Interviewer: The target is a hydrolase from Bacillota, possibly just one domain of it: MKKLTLKAEDTVLLVIDLQEKLMKAMKDRERVYKNTALLLETAKQFDIPVIVTEQYPRGLGKTVPEVAEHLAEHSCVEKTSFSACTPDFNSVLGDTKRRSVIVTGSETHICVFQTVRDLVEDGFQVYVPRDAVCSRTDENYENALELMRLAGAVVTNTETVVFDLLKQSGTPQFKAISPLVK

The starting design is a 65-residue minibinder: MPRRDEMTRRERRAELDEFYRFAAEEFRNGSNTEDAAGAMAFLAIILDFDEEEYREVRRVIRRNQ

Predicted structure:
């Protein structure tokens, strides 16, 4: 089953709506910050393009400092739709020429779910590390994971994704990333 | 930062004051009023506004439409 193998050169990292006002309501926000940061640092090692989305940031705030401090070169797309798959986003994603997407963000059952469903429908291989997404309630979070599995996304976790990108120990990438894995 | 149901009354009031100040400035500065109104309604849901708070959001939106 080739859909479970990540190739760094065909991968984009998507960070959905990890914004100041939104994350205040999320009990699992620290877990999401930690795991998104690890994925961002991994993306730096493999030159994986990063796309950040922000839902109406003038009202919901900017991407939280805990995540923003780990951003390097990236694209930022603002939206008012729940799905991130607006024309602007689709253009940015299309320009990468990549077909695998790792998704982090919030809320799992709103913007994440609708974006993941749209991406899978558009032929992307989508990976959702379950410990890099969150919702205000466990019920909505768990329901959305099930829906994303049904939609055809790969529900996984952050360490699995990171090690699948690393492939082997002893590389420069492994040396840079392994101290960050705890 | 605790969830809404764990916040003190003072902390909750401060959050609401910031929200209303931003909303007033947003409408006064001539932003897209339908997008702004929609985003504020969505934000009120995310922040778990109670009925009194939600009435105030609707009041602010109406005044600026």
């Amino acid at each position: 089953m080739k859909k479970l193998t990540l190739k760094a050169e065909d991968t984009v990292l998507l960070v959905i709506d990890l914004q100041e006002k939104l994350m205040k309501a999320m009990k699992d926000r620290e877990r999401v910050y930690k795991n998104t940061a690890l994925l961002l640092e991994t993306a730096k090692q493999f030159d994986i393009p990063v796309i950040v989305t922000e839902q109406y940031p003038r009202g919901l705030g900017k991407t939280v400092p805990e995540v923003a401090e780990h951003l390097a070169e990236h694209s930022c797309v603002e939206k008012t739709s729940f799905s991130a798959c607006t024309p602007d986003f689709n253009s940015v994603l299309g320009d990468t020429k990549r077909r695998s997407v790792i998704v982090t963000g919030s809320e799992t059952h709103i913007c994440v779910f609708q974006t993941v469903r749209d991406l899978v429908e558009d032929g992307f291989q989508v990976y959702v590390p379950r410990d890099a997404v969150c919702s205000r309630t466990d019920e909505n979070y768990e329901n959305a994971l099930e829906l994303m599995r049904l939609a055809g996304a790969v529900v996984t976790n952050t360490e699995t994704v990171v090690f699948d990108l690393l492939k082997q120990s002893g590389t420069p990438q492994f040396k840079a990333i392994s101290p960050l894995v705890k | 930062m605790p969830r809404r149901d764990e916040m003190t009354r003072r902390e909750r009031r401060a959050e609401l004051d910031e929200f209303y100040r931003f909303a007033a400035e947003e409408f006064r500065n001539g932003s897209n009023t339908e997008d702004a109104a929609g985003a504020m309604a969505f934000l009120a849901i995310i922040l778990d506004f109670d009925e009194e708070e939600y009435r105030e959001v609707r009041r602010v939106i109406r005044r600026n439409q």

How does it sit on the target?

Designer: The prediction cannot place it with any confidence. All the structures and outcomes here are computed, and none is measured.

Interviewer: What is the predicted effect of the binder substitution G30A on complex formation?

Designer: Complex formation is predicted to be favoured, and this mutant becomes the parent. The binder now takes up a defined position, although A30, in a loop, has no lasting contact with the target. Alanine allows fewer backbone conformations than glycine, so it may help by steadying the loop.

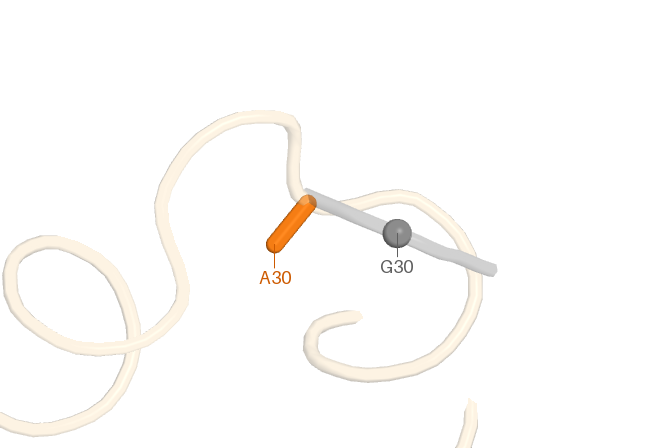
G30A on superimposed binders, with the old residue gray and the new one orange; target residues are blue in close-ups, but none is near enough here. Dashes in these pictures mark polar contacts in a single prediction; some don't hold up in repeat predictions, and the text doesn't count them.

Interviewer: True or false: S31P/F42Y would outperform the parent in predicted binding.

Designer: True, and both are kept. Loop residue 31, previously without a regular partner, now rests against target R58. In helix 2, the ring at 42 keeps target F82 and trades Q55 for L22. The pose shifts too: binder F22 moves from target Y56 to K21, binder E26 and the backbone of N29 reach target R58, and binder R3 and E15 lose target K27 and K24 respectively. Proline may stiffen the loop, and tyrosine adds a hydroxyl while staying aromatic, but their shares cannot be separated.

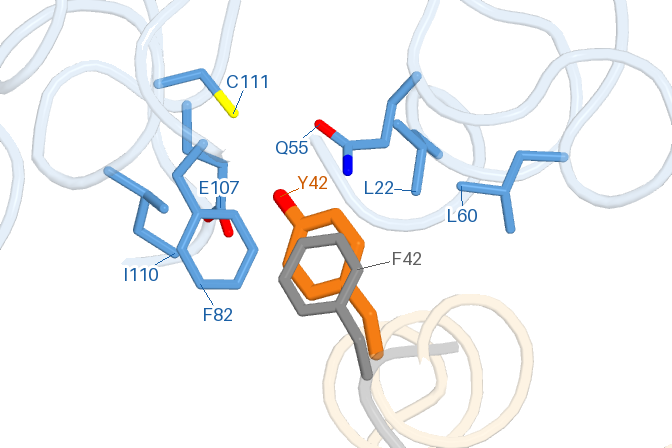
F42Y with target L22, Q55, L60 and F82 among the surrounding residues.

Interviewer: Is F22Q/D35T/A39H tolerated without loss of predicted affinity?

Designer: No, predicted affinity drops sharply, and the binder has no reliable placement. In the parent, F22 of helix 1 lies against target K21 and G59. In helix 2, D35 touches target Y56, and A39 touches Y56 and L60. Histidine may be too bulky for the space alanine occupies, though any of the three could be responsible.

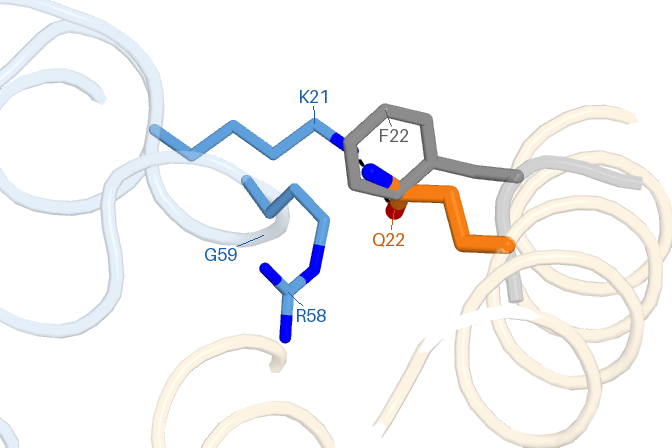
F22Q beside target K21, R58 and G59.

Interviewer: What happens to predicted affinity when F19Q is introduced?

Designer: It falls steeply, and the pose becomes uncertain. F19, in helix 1, has no consistent target contact, so the contacts do not explain this. Its ring may support the binder's own hydrophobic core, where a polar glutamine would fit poorly.

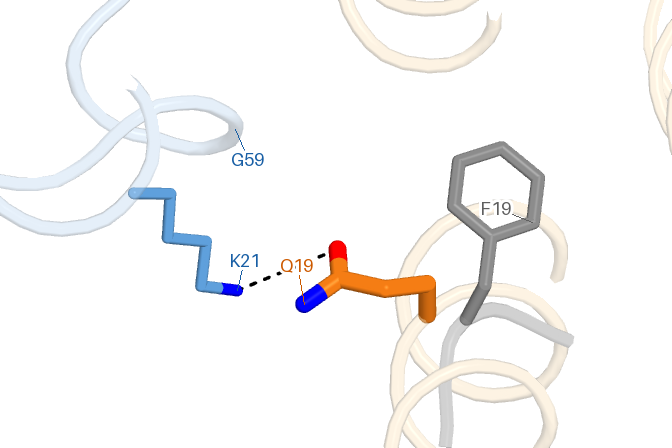
F19Q with target K21 and G59.

Interviewer: Predict how M1F/Y42W affects complex formation.

Designer: It is predicted to be disfavoured, with no dependable pose. The parent's M1, at the start of the chain, leans on target K24, and its Y42 sits against target L22 and F82. Tryptophan's larger ring system could crowd that site, but the terminal substitution may also contribute.

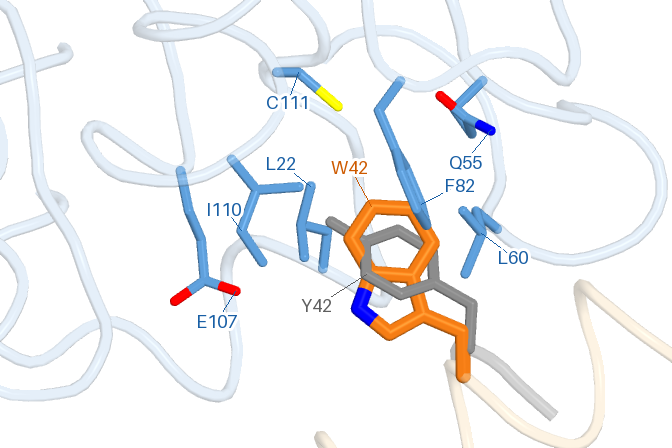
Y42W with target residues including L22, Q55, L60 and F82.

Interviewer: True or false: the F22E mutant would beat the parent in modelled binding.

Designer: True, and it is the new parent. Where phenylalanine lay against target K21 and G59, glutamate forms a salt bridge with K21. Elsewhere, binder L47 picks up target K24 as binder M1 lets go of it. Pairing with the lysine's positive charge plausibly explains the gain. Position 22 evidently needs no ring, and the earlier glutamine could not have supplied the charge.

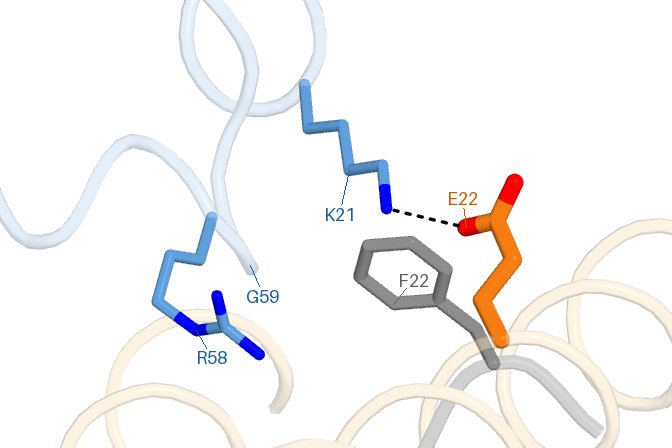
F22E beside target K21, R58 and G59.

Interviewer: On this parent, is F19Q tolerated without loss of predicted affinity?

Designer: No, the predicted loss is again large, and the binder cannot be placed reliably. F19 still has no regular partner on the target. The new salt bridge does not compensate, which fits a role for F19 within the binder's fold.

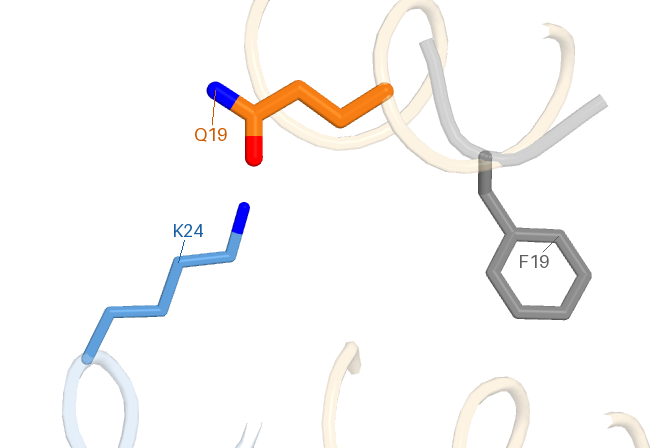
F19Q overlaid on the parent's pose, with target K24.

Interviewer: What does R3K/D35E/M40Q do to predicted affinity?

Designer: It falls a long way, and no trustworthy pose remains. In the parent, R3 of the opening loop touches target A25, D35 meets target Y56 and T80, and M40 of helix 2 covers target G59. Lysine and glutamate preserve charge but alter shape, while glutamine puts a polar amide where methionine offered a nonpolar surface. The loss cannot be assigned to any one of them.

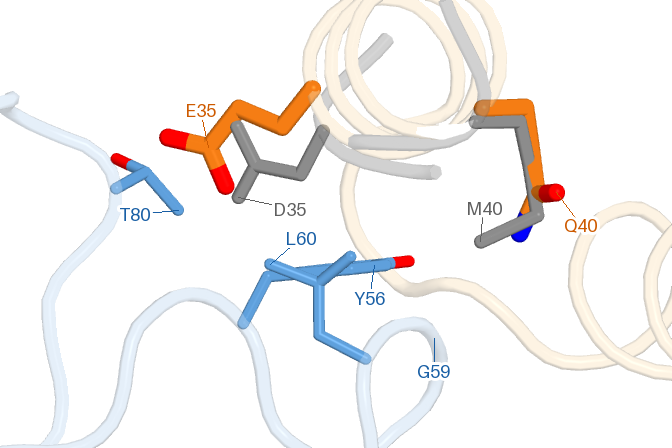
D35E and M40Q with target Y56, G59, L60 and T80.

Interviewer: What is the prediction for complex formation with F19Q/A41E?

Designer: It is strongly disfavoured in the prediction, which finds no settled placement. Neither F19 nor A41, in helix 2, keeps up a target contact in the parent. F19Q alone is enough for a loss this large, so we learn only that A41E does not rescue it.

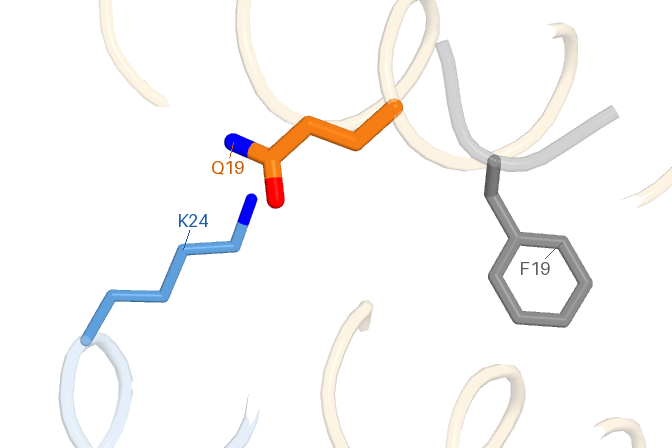
F19Q superimposed on the parent's pose, with target K24.

Interviewer: True or false: M7L would outperform the parent in computed binding.

Designer: False, it is expected to underperform. Neither methionine nor leucine at this loop position holds on to the target. Target K24 switches from binder L47 back to binder M1, but that exchange gives no clear reason for the decline.

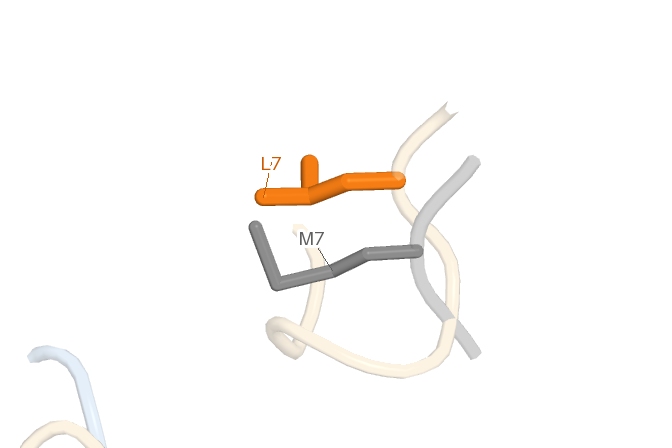
M7L, with no target residue near enough to draw.

Interviewer: Can the binder take A30S/Y42W without losing predicted affinity?

Designer: No, predicted affinity is much lower, and the pose is no longer well defined. The parent's A30 only grazes target Y56 and R58, whereas its Y42 now nestles among target Q55, L60 and F82. Both mutants carrying W42 lose ground, which suggests limited room there, though tryptophan never appears alone.

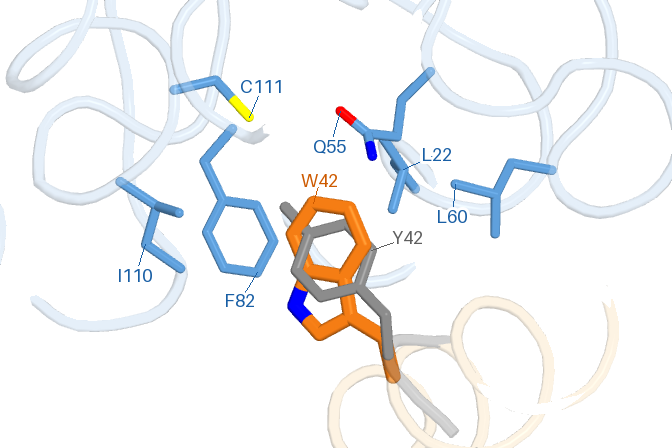
Y42W amid target L22, Q55, L60, F82, I110 and C111.

Interviewer: What happens to predicted affinity with P2A/F27I/T33V?

Designer: It rises, and all three are carried forward. Position 2 is in the opening loop, 27 in helix 1 and 33 in helix 2, and none engages the target consistently before or after. Binder L47 even loses target K24. The contacts leave the gain unexplained, so an effect on the binder's own structure is only a guess.

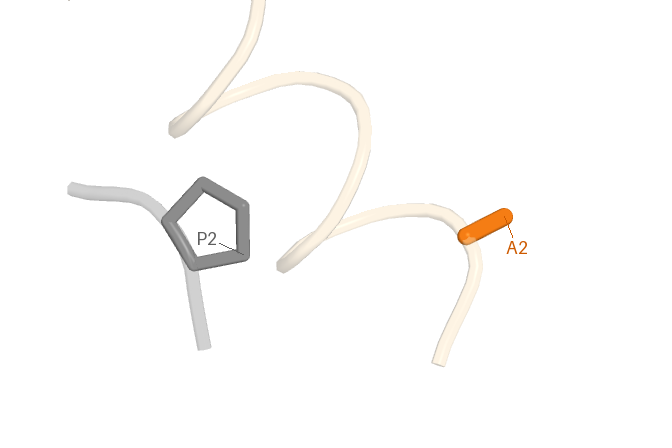
P2A on overlaid binders, with no target residue within drawing range.

Interviewer: Predict the effect of D35E on complex formation.

Designer: It is predicted to be essentially unaffected, so the parent keeps D35. Aspartate touches target Y56 and T80, while the longer glutamate retains only T80. Either acid seems acceptable. That points toward R3K or M40Q in the earlier triple mutant, although the parent has changed since.

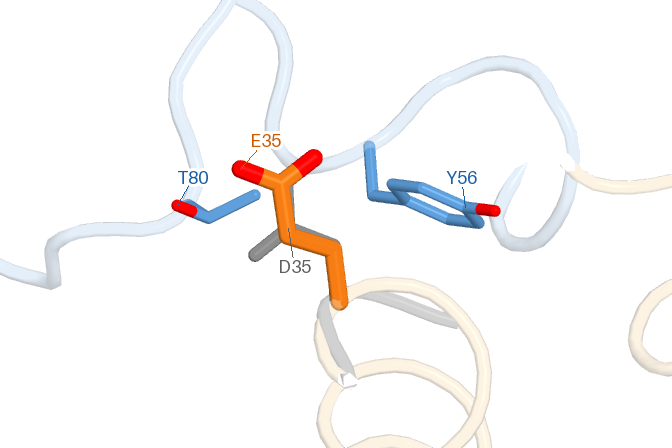
D35E next to target Y56 and T80.

Interviewer: True or false: E15Q/E51R/R63E would bind better than the parent in the prediction.

Designer: True, and this mutant takes over as parent. Position 15 in helix 1 and positions 51 and 63 in helix 3 have no persistent target contacts in either form. Binder R3, however, now lies against target A25 and hydrogen-bonds to its backbone. Redistributing the binder's charges may help position that arginine, but no single substitution can be credited.

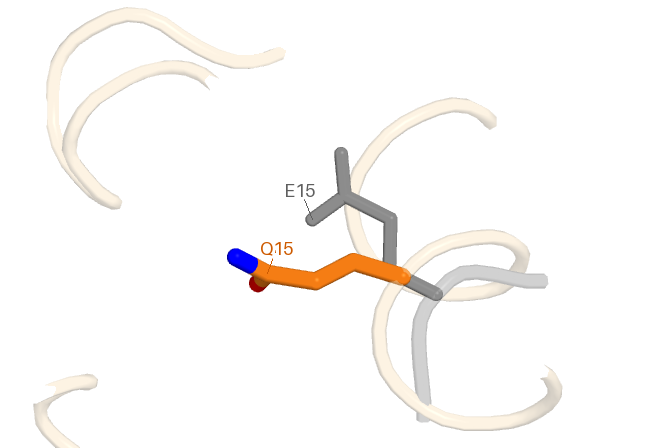
E15Q, with no target residue close enough to show.

Interviewer: Is A2R/Y42A/I46E tolerated without loss of predicted affinity?

Designer: No, the predicted loss is severe, and the binder's position becomes uncertain. The parent's A2 just brushes target K24, but Y42 fits against target Q55, L60 and F82, and I46, also in helix 2, against target L22 and R136. Alanine removes the ring, and glutamate brings a charge next to a leucine. Losing hydrophobic contact is the likely cause, even with an arginine nearby for glutamate to pair with, though the individual effects are unknown.

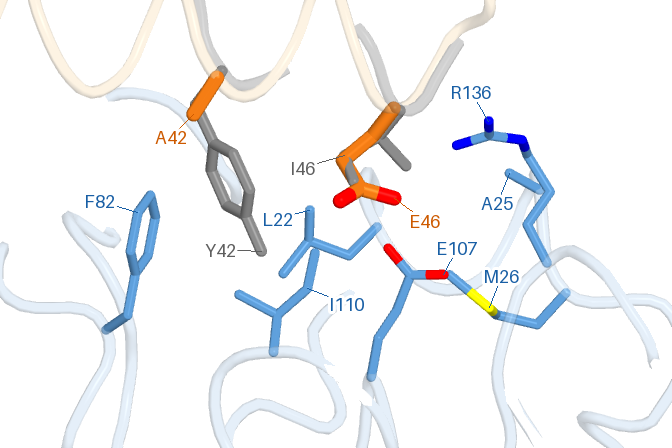
Y42A and I46E with target residues including L22, F82, I110 and R136.

Interviewer: Which design comes out best overall?

Designer: The one carrying P2A/E15Q/F22E/F27I/G30A/S31P/T33V/F42Y/E51R/R63E. It is predicted to bind far better than the starting design, with a confidently modelled interface. Its sequence is: MARRDEMTRRERRAQLDEFYREAAEEIRNAPNVEDAAGAMAYLAIILDFDREEYREVRRVIRENQ

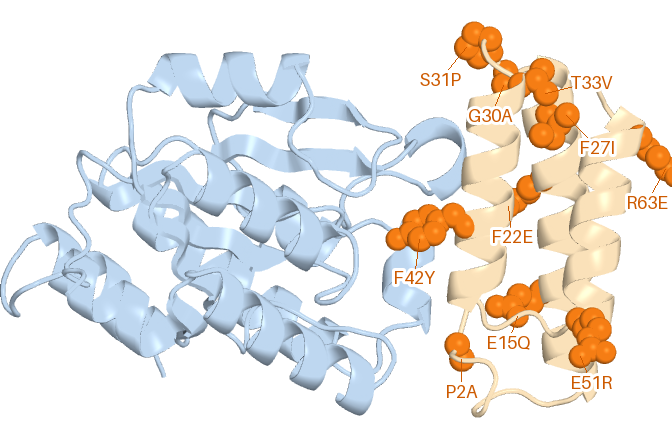
The whole final complex, with the target pale blue, the binder pale orange and side chains that differ from the start as orange spheres.

Interviewer: So what does this target want from a binder?

Designer: The predictions favour a largely hydrophobic face on helix 2. Small alanines at binder positions 36 and 39 lie against target Y56, and M40 covers target G59. Binder Y42 fits among target Q55, L60 and F82, binder L43 meets target K21 and L60, and binder I46 meets target L22 and R136.

Around that face, they favour polar partners. Binder E22 forms a salt bridge with target K21, while binder E26 forms one with target R58 and hydrogen-bonds to Y56. Binder D35 touches target Y56 and T80, and glutamate does about as well there. Binder R3 hydrogen-bonds to the backbone of target A25 and R136, and the backbone of binder I45 also bonds to R136. Several of these positions are never varied alone, so their requirements are inferred from the structure.

Away from direct contact, the predictions favour alanine over glycine at binder position 30 and argue against F19Q and M7L. More tentatively, since the evidence comes from combined substitutions, avoid bulk at 39, tryptophan or alanine at 42, and polar or charged side chains at 40 and 46.